The starting design is a helical minibinder of 93 residues, modelled against a protein-tyrosine-phosphatase from Burkholderia.

Starting design: MSARRREILDAIREVLEENGLEDVELIMSLLEGGEVASAVNAIRIHTMGVDANSLRIFKNQLLLVVSEDDEEDPEFRRFLQELKEQLDRLLGQ

Target: MRRIIVVCTGNVCRSPAAQALLAHALPGRSIASAGTAAIGGMAVDPVMNALFAERGFDLSAHRARLIDDRASRWADLILVMETAHRHLIERTYPTTRGRVYRLTERYQTDVPDPYRRSRHVYDYATKLIELGVAHWAARIATFEPNLQQPSDTGADAPGHLQ

Folding the sequences together gives this model.
């Protein structure tokens, strides 16, 4: 697993946050993010960026992008926030079947969309993202523990984490 | 927040803390913000892998402190009813 893309709806809250955490946990892999209905070029949601600044991450360089056929083929693994995202991606890009999983599938839950909701929902979504990322990072590191080469640059790599 | 509302929320916190749950502050923040389904789902996540008998005892401790029998505030009574329903649904799996 060398190329991972994380997908939410807008690519401005959940998936940029998950991307930052995965890139930090898996420094030898290429981690990208996209949205199923993203408006290209949008910056990260200010509330999410502030929450991640408290955690030592700077998401300000992130720009939203729409998931497309090229990105779906680039990824070895596609991590989504909701069951509905998985269904949409698999239906739209049939070659992704068997490579699309919910980030929090271990916990049998969606990561809810916090966009424009209360701070409590942002905190909850962030906690779920942290749990899901920790699980996937541990699983992926077990398969390739000595990955020392820089990742390929198929999709735009996000943020500065290292 | 009424004194009774605070008493019930404090009792819920105590049950969570006594049972060693993680993220008690997040769970209580969700409850205080009216995000009942999310709060109970967080409880469910942190009790995954607990044996069925221990989970039943824990669930019953929570149901005991979530009483609406004499709650006069209709909004808080509805909150307690939803909390009971979510506890039964999500922890009764």
């Amino acid at each position: 697993m060398r190329r991972i893309i994380v997908v939410c709806t807008g690519n401005v809250c959940r998936s940029p946050a998950a991307q930052a955490l995965l890139a930090h946990a898996l420094p030898g892999r290429s981690i990208a993010s996209a949205g199923t209905a993203a408006i290209g070029g949008m910056a990260v949601d200010p509330v999410m960026n502030a929450l991640f600044a408290e955690r030592g991450f700077d998401l300000s360089a992130h720009r939203a992008r729409l998931i497309d056929d090229r990105a779906s083929r680039w990824a070895d693994l596609i991590l989504v926030m909701e069951t509905a995202h998985r269904h949409l991606i698999e239906r739209t890009y049939p070659t992704t079947r068997g490579r699309v999983y919910r980030l929090t599938e271990r916990y049998q839950t969606d990561v809810p969309d916090p966009y424009r909701r209360s701070r409590h929902v942002y905190d909850y979504a962030t906690k779920l993202i942290e749990l899901g990322v920790a699980h996937w990072a541990a699983r992926i590191a077990t398969f390739e523990p000595n990955l020392q080469q820089p990742s390929d640059t198929g999709a735009d790599a996000p943020g500065h984490l290292q | 927040m009424s004194a009774r509302r605070r008493e019930i929320l404090d009792a819920i916190r105590e049950v969570l803390e006594e049972n060693g749950l993680e993220d008690v502050e997040l769970i209580m923040s969700l409850l205080e913000g009216g995000e009942v389904a999310s709060a109970v789902n967080a409880i469910r996540i942190h009790t995954m892998g607990v044996d069925a008998n221990s989970l039943r005892i824990f669930k019953n401790q929570l149901l005991l402190v979530v009483s609406e029998d004499d709650e006069e505030d209709p909004e808080f009574r509805r909150f307690l009813q939803e909390l009971k329903e979510q506890l039964d649904r999500l922890l009764g799996q």

Residues numbered above 100 belong to the target, and all others named here to the binder. On the binder's second helix, L26 lies against target D123 and K127, S29 hydrogen-bonds to H120, and L30 touches H120 and Y124. On the third, S38 meets Y124, N41 hydrogen-bonds to T109 and Y124, R44 bonds to the backbone of Y107 and Q108, and I45 rests on Y107. From the loops, M48 also reaches Y107, D23 forms a salt bridge with K127, and E35 pairs with R117 while leaning on V121.

Nothing here is measured in a laboratory: structures and outcomes alike are computed. Each mutant is compared with the template, the best design so far.

## Mutant 1

Would ordering E35K/M48E give me a better binder than I have now?

No, a far worse one is predicted, with no reliable placement on the target. Lysine puts a positive charge where E35 pairs with target R117, and glutamate replaces a nonpolar contact with Y107. Either could be responsible.

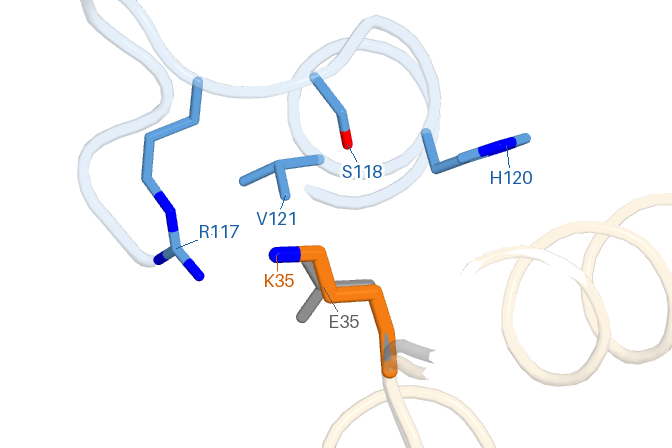
E35K is laid onto the earlier pose near target R117 and V121, with the old side chain gray, the new one orange and target residues blue. Each close-up shows one of several predicted models, with close polar atoms joined by dashes; the text counts only contacts that most of the models share.

## Mutant 2

Is N41I/I45G/M48R bad news for binding?

Yes, predicted binding suffers badly, and the binder's position becomes uncertain. Isoleucine cannot reproduce N41's hydrogen bonds to target T109 and Y124. Beside Y107, one hydrophobic side chain disappears and another becomes charged, and glycine may also loosen the helix.

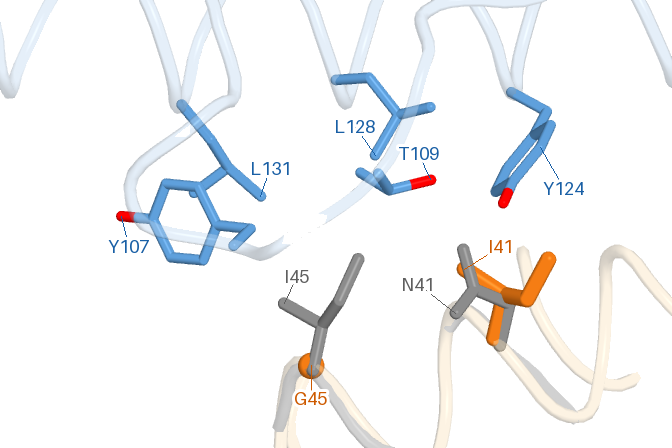
I45G and N41I are overlaid on the earlier pose near target Y107, T109 and Y124.

## Mutant 3

How does L26K/L30V bind compared with the template?

It is predicted to bind much more weakly, without settling into a convincing pose. The template's leucines cover target H120, D123, Y124 and K127. Lysine might repel K127 despite the nearby D123, and the shorter valine may fall short of H120 and Y124.

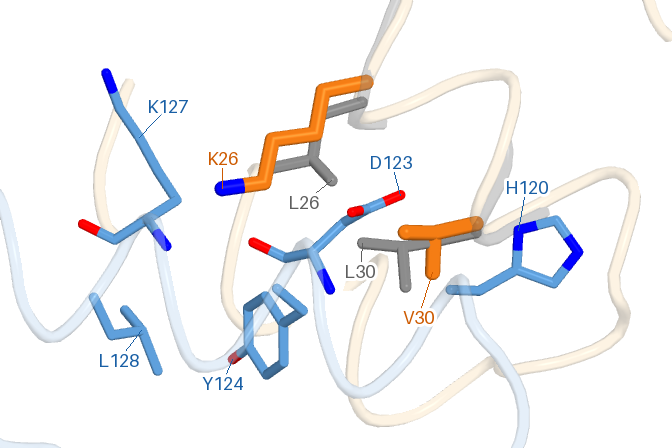
L26K and L30V are superimposed on the earlier pose beside target H120, D123, Y124 and K127.

## Mutant 4

Would E35V bind better or worse than the template?

Far worse, by prediction, and no dependable complex emerges. Valine could plausibly still touch target V121, but it cannot form glutamate's salt bridge with R117. Since this substitution comes alone, it suggests that the charge pair matters.

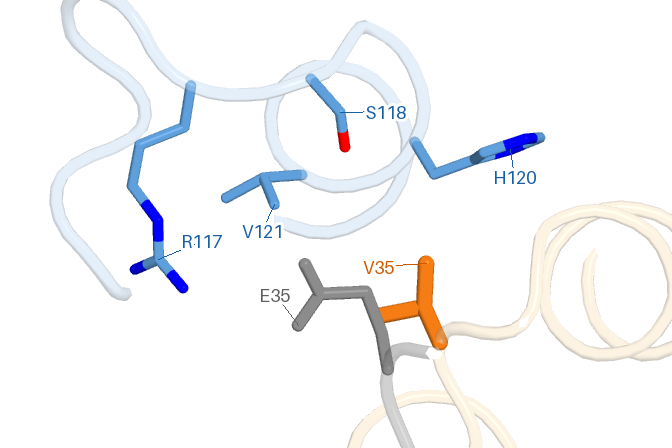
E35V is shown with target R117 and V121.

## Mutant 5

What is the expected effect of G33Y/S38I on binding?

It is expected to enhance binding, and this mutant becomes the template. Where glycine only grazes target H120, Y33 lies against both S118 and H120. I38 keeps the contact with Y124 and adds V121. Nearby, A42 now meets Y124, and S29 trades a hydrogen bond to H120 for packing. Burying more surface may explain the gain, though neither substitution is tested alone.

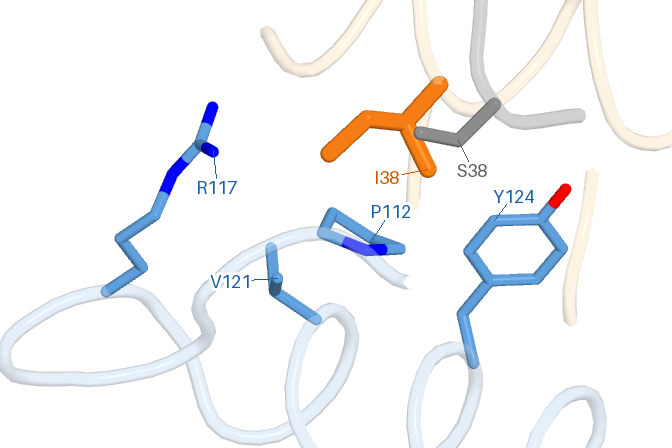
S38I is shown with target V121 and Y124.

## Mutant 6

If I introduce I38T, what happens to binding?

Predicted binding decreases sharply. Threonine, smaller and more polar than isoleucine, still touches target Y124 but no longer V121. That lost contact may not be the explanation for so large a drop.

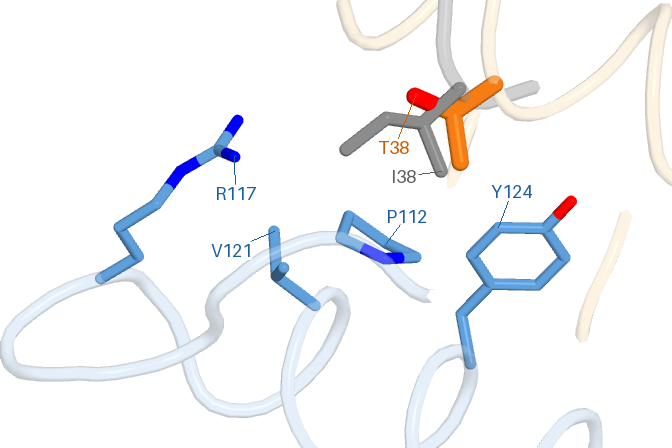
I38T appears beside target V121 and Y124.

## Mutant 7

Would ordering S29T/I45W give me a better binder?

No, the prediction is a much worse binder with no trustworthy pose. Tryptophan may be too bulky for the place I45 occupies against target Y107, while threonine adds a branch where S29 meets H120. Their effects cannot be separated.

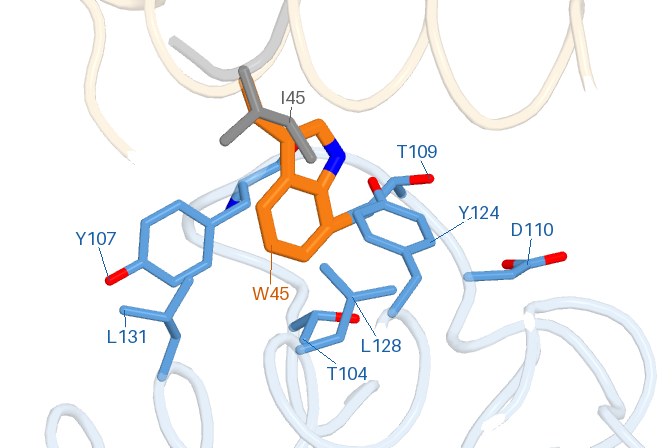
I45W is drawn with target Y107, T109, L128 and L131.

## Mutant 8

Is I38S/D69E bad news for binding?

No, it is neutral: predicted binding is about the same, and the template stays. S38 touches target Y124 but not V121, and A42 loses Y124. Position 69 has no lasting target contact either way. Serine gives up V121 just as threonine does, so the contacts do not explain their different outcomes. The result also hints that Y33 supplies much of the earlier gain.

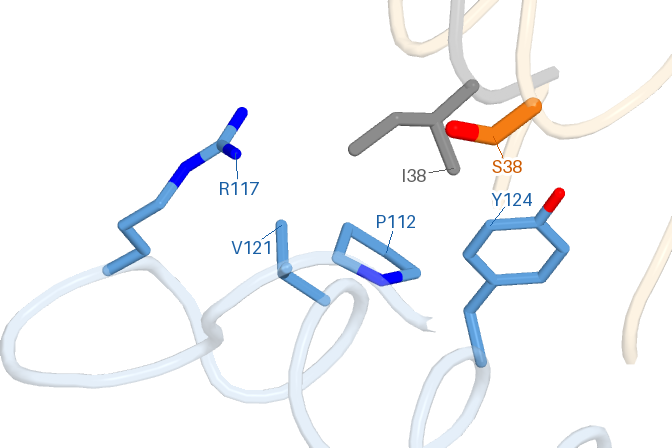
I38S is shown near target V121 and Y124.

## Mutant 9

How does A42L bind compared with the template?

It is predicted to bind much more tightly and becomes the new template. Alanine and leucine both contact target Y124, but the larger hydrophobic side chain probably covers the ring more fully. Elsewhere, S29 returns from packing to hydrogen bonding with H120, and L26 gives up a contact with Y124.

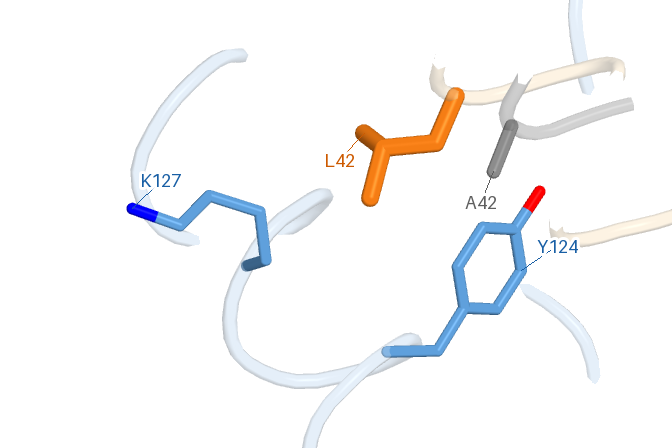
A42L appears with target Y124 and K127.

## Mutant 10

Would L26S/Y33S/I38S bind better or worse than the template?

Much worse, according to the prediction. S26 only brushes target K127, S33 keeps H120 but loses S118, and S38 stays on Y124. The binder shifts, bringing L42 to K127 and H46 to L131, but breaking the E35 salt bridge, the S29 hydrogen bond and L30's contact with H120. The serines together probably offer too little bulk to hold it in place.

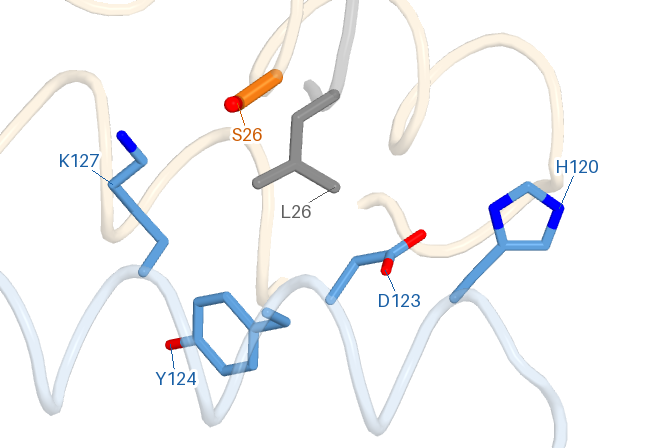
L26S is shown beside target D123 and K127.

## Mutant 11

What effect is D23P/Y33H/L42Y expected to have on binding?

It is expected to diminish binding greatly. Proline removes the salt bridge to target K127. H33 hydrogen-bonds to H120 but leaves S118, and Y42 reaches beyond Y124 to K127 and L128. The lost charge pair, or crowding by tyrosine, may outweigh the added contacts.

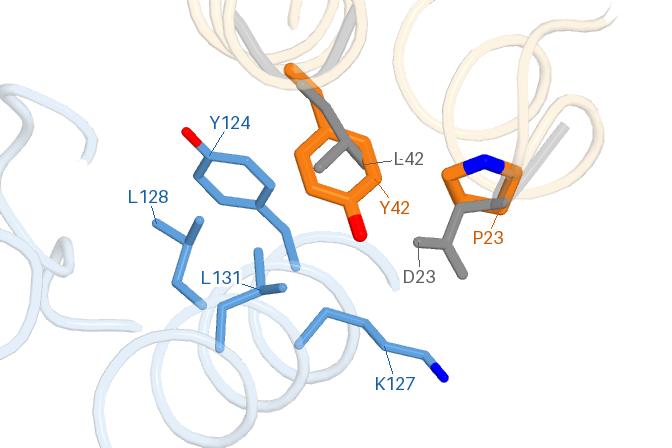
L42Y and D23P are drawn with target Y124, K127 and L128.

## Mutant 12

What happens to binding if I introduce L26H/I38M/R44V?

Modelled binding falls steeply. H26 keeps leucine's partners and M38 gains target V121, but valine cannot make R44's hydrogen bond to the Y107 backbone. S29 also loses its bond to H120, and E35 leaves V121. The missing hydrogen bonds are plausible causes.

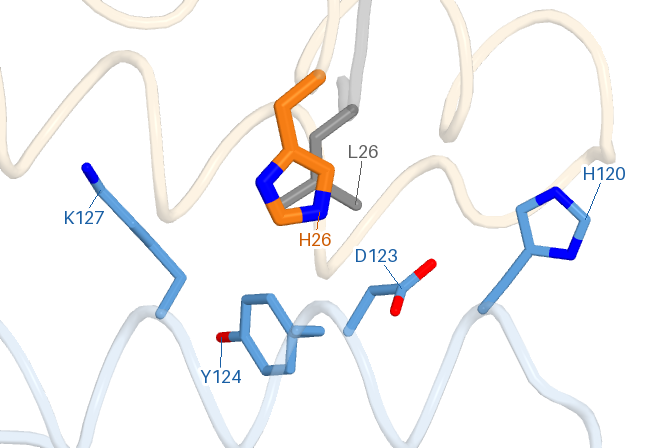
L26H appears near target D123 and K127.

## Mutant 13

Would ordering L26R/I38K/L42E get me a better binder?

No, a far worse one is predicted, and its pose is unresolved. Hydrophobic residues facing target D123, Y124 and K127 all become charged. Burying a charge means stripping away its water, a cost this patch probably cannot repay.

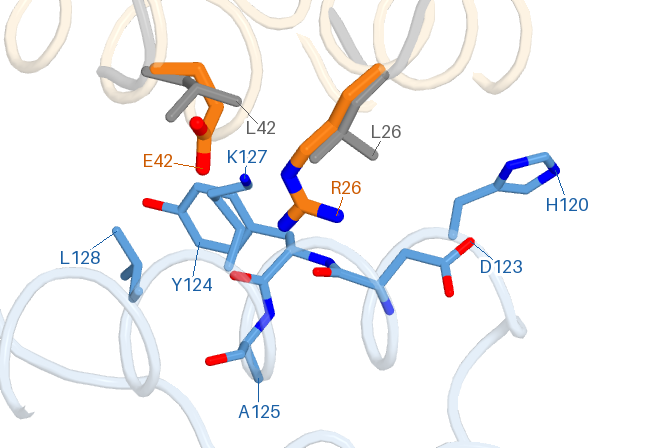
L26R and L42E are laid onto the earlier pose near target D123, Y124 and K127.

## Mutant 14

Is L30Y/R44T bad news for binding?

Yes, computed binding suffers heavily. Y30 stays against target H120 and makes hydrogen bonds to the backbone at H120 and Y124, while M48 and R89 gain contacts with Q108. However, T44 loses the Y107 bond, L26 leaves D123, Y33 leaves S118, and S29 stops bonding to H120. The larger ring may displace its neighbours, adding to the loss of arginine.

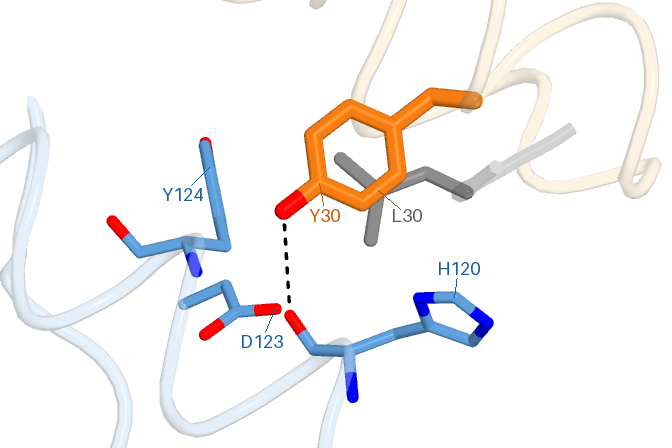
L30Y is shown with target H120, D123 and Y124.

## Mutant 15

How does I38V/R44V bind compared with the template?

It is predicted to bind far more weakly. V38 still meets target Y124, and the only contact lost is R44's hydrogen bond to the Y107 backbone. That points toward R44V, although I38T warns that a small change at position 38 can also be costly.

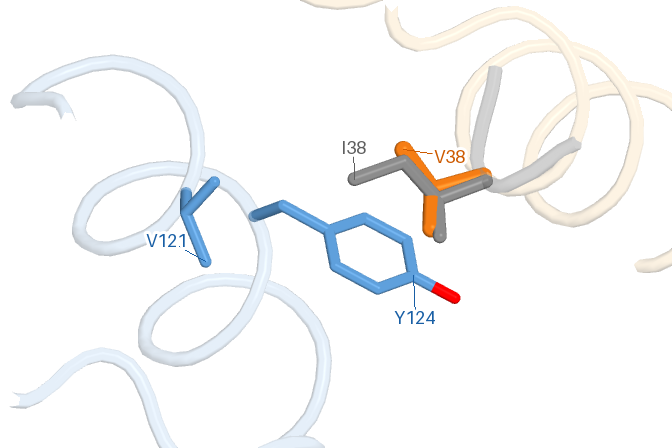
I38V is drawn beside target V121 and Y124.

## Mutant 16

Would E35R/I38F/L42G bind better or worse than the template?

Far worse is the prediction, with no credible bound arrangement. Arginine would face the like charge of target R117, glycine removes leucine's cover from Y124, and phenylalanine may crowd the same ring.

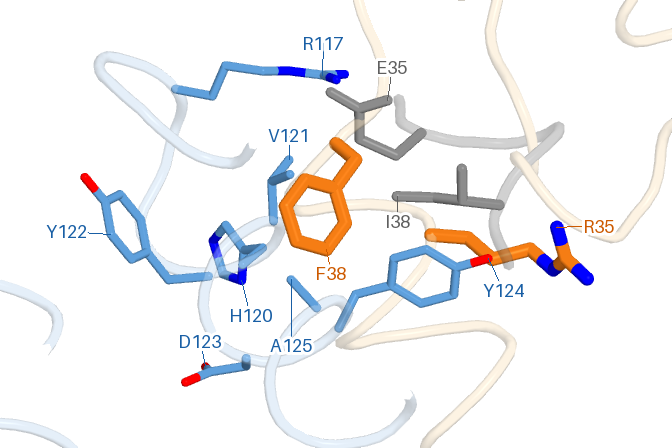
I38F and E35R are overlaid on the earlier pose near target R117, V121 and Y124.

## Mutant 17

What is the expected effect of I38A/L64A/L90N on binding?

It is expected to enhance binding, and all three substitutions are kept. A38 retains the contact with target Y124. Positions 64 and 90 make no persistent target contact before or after, but R89 gains a hydrogen bond to the Q108 backbone. Alanine's preference for helices, or a small adjustment near R89, could help, but the credit cannot be assigned.

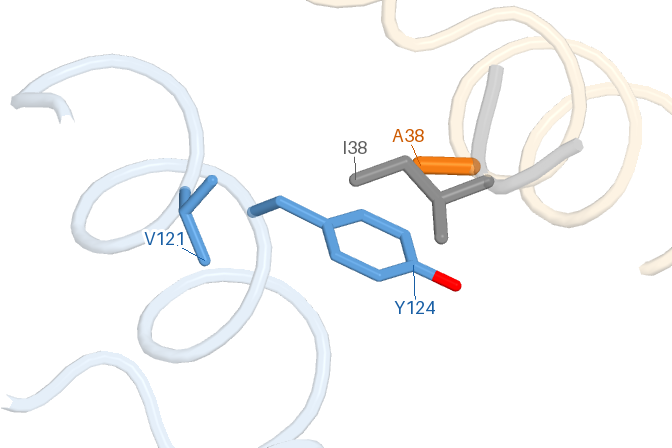
I38A appears with target V121 and Y124.

## The resulting design

Mutant 17 is the best overall. It carries G33Y/S38A/A42L/L64A/L90N relative to the start and is predicted to bind far better, with a confidently modelled interface.

Final sequence: MSARRREILDAIREVLEENGLEDVELIMSLLEYGEVAAAVNLIRIHTMGVDANSLRIFKNQLLAVVSEDDEEDPEFRRFLQELKEQLDRNLGQ

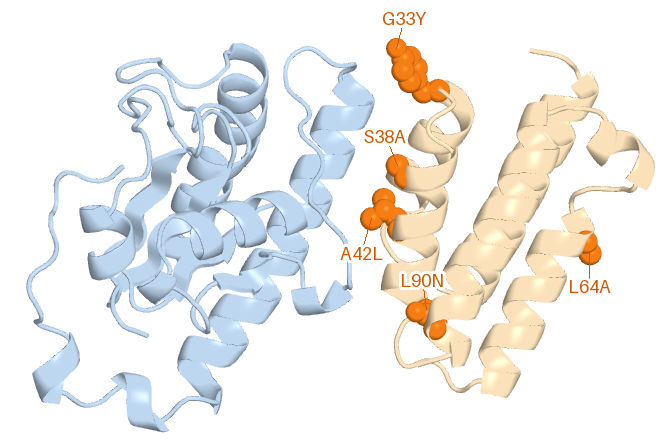
The whole final complex shows the target in pale blue and the binder in pale orange, with side chains that differ from the start as orange spheres.

The predictions favor hydrophobic cover around target Y124, bordered by well-matched polar contacts. The clearest evidence, from single substitutions, supports leucine at binder position 42 against Y124 and glutamate at 35 opposite R117. Position 38 follows no simple size rule: isoleucine, serine and alanine all appear in well-ranked designs, whereas threonine fares badly.

Combined substitutions give less direct support for tyrosine at 33 over S118 and H120, leucines at 26 and 30 along the target helix, and arginine at 44 reaching the Y107 backbone. The favored design also keeps D23 paired with K127, S29 and N41 as hydrogen-bonding partners, and nonpolar I45 and M48 against Y107.

The predictions disfavor removing or reversing the charge at 35, shortening R44, putting charges at the hydrophobic positions and trimming several packing side chains at once. Extra bulk also calls for caution, since the mutants with aromatic rings at 30, 38, 42 or 45 all rank far lower, though each carries other substitutions too.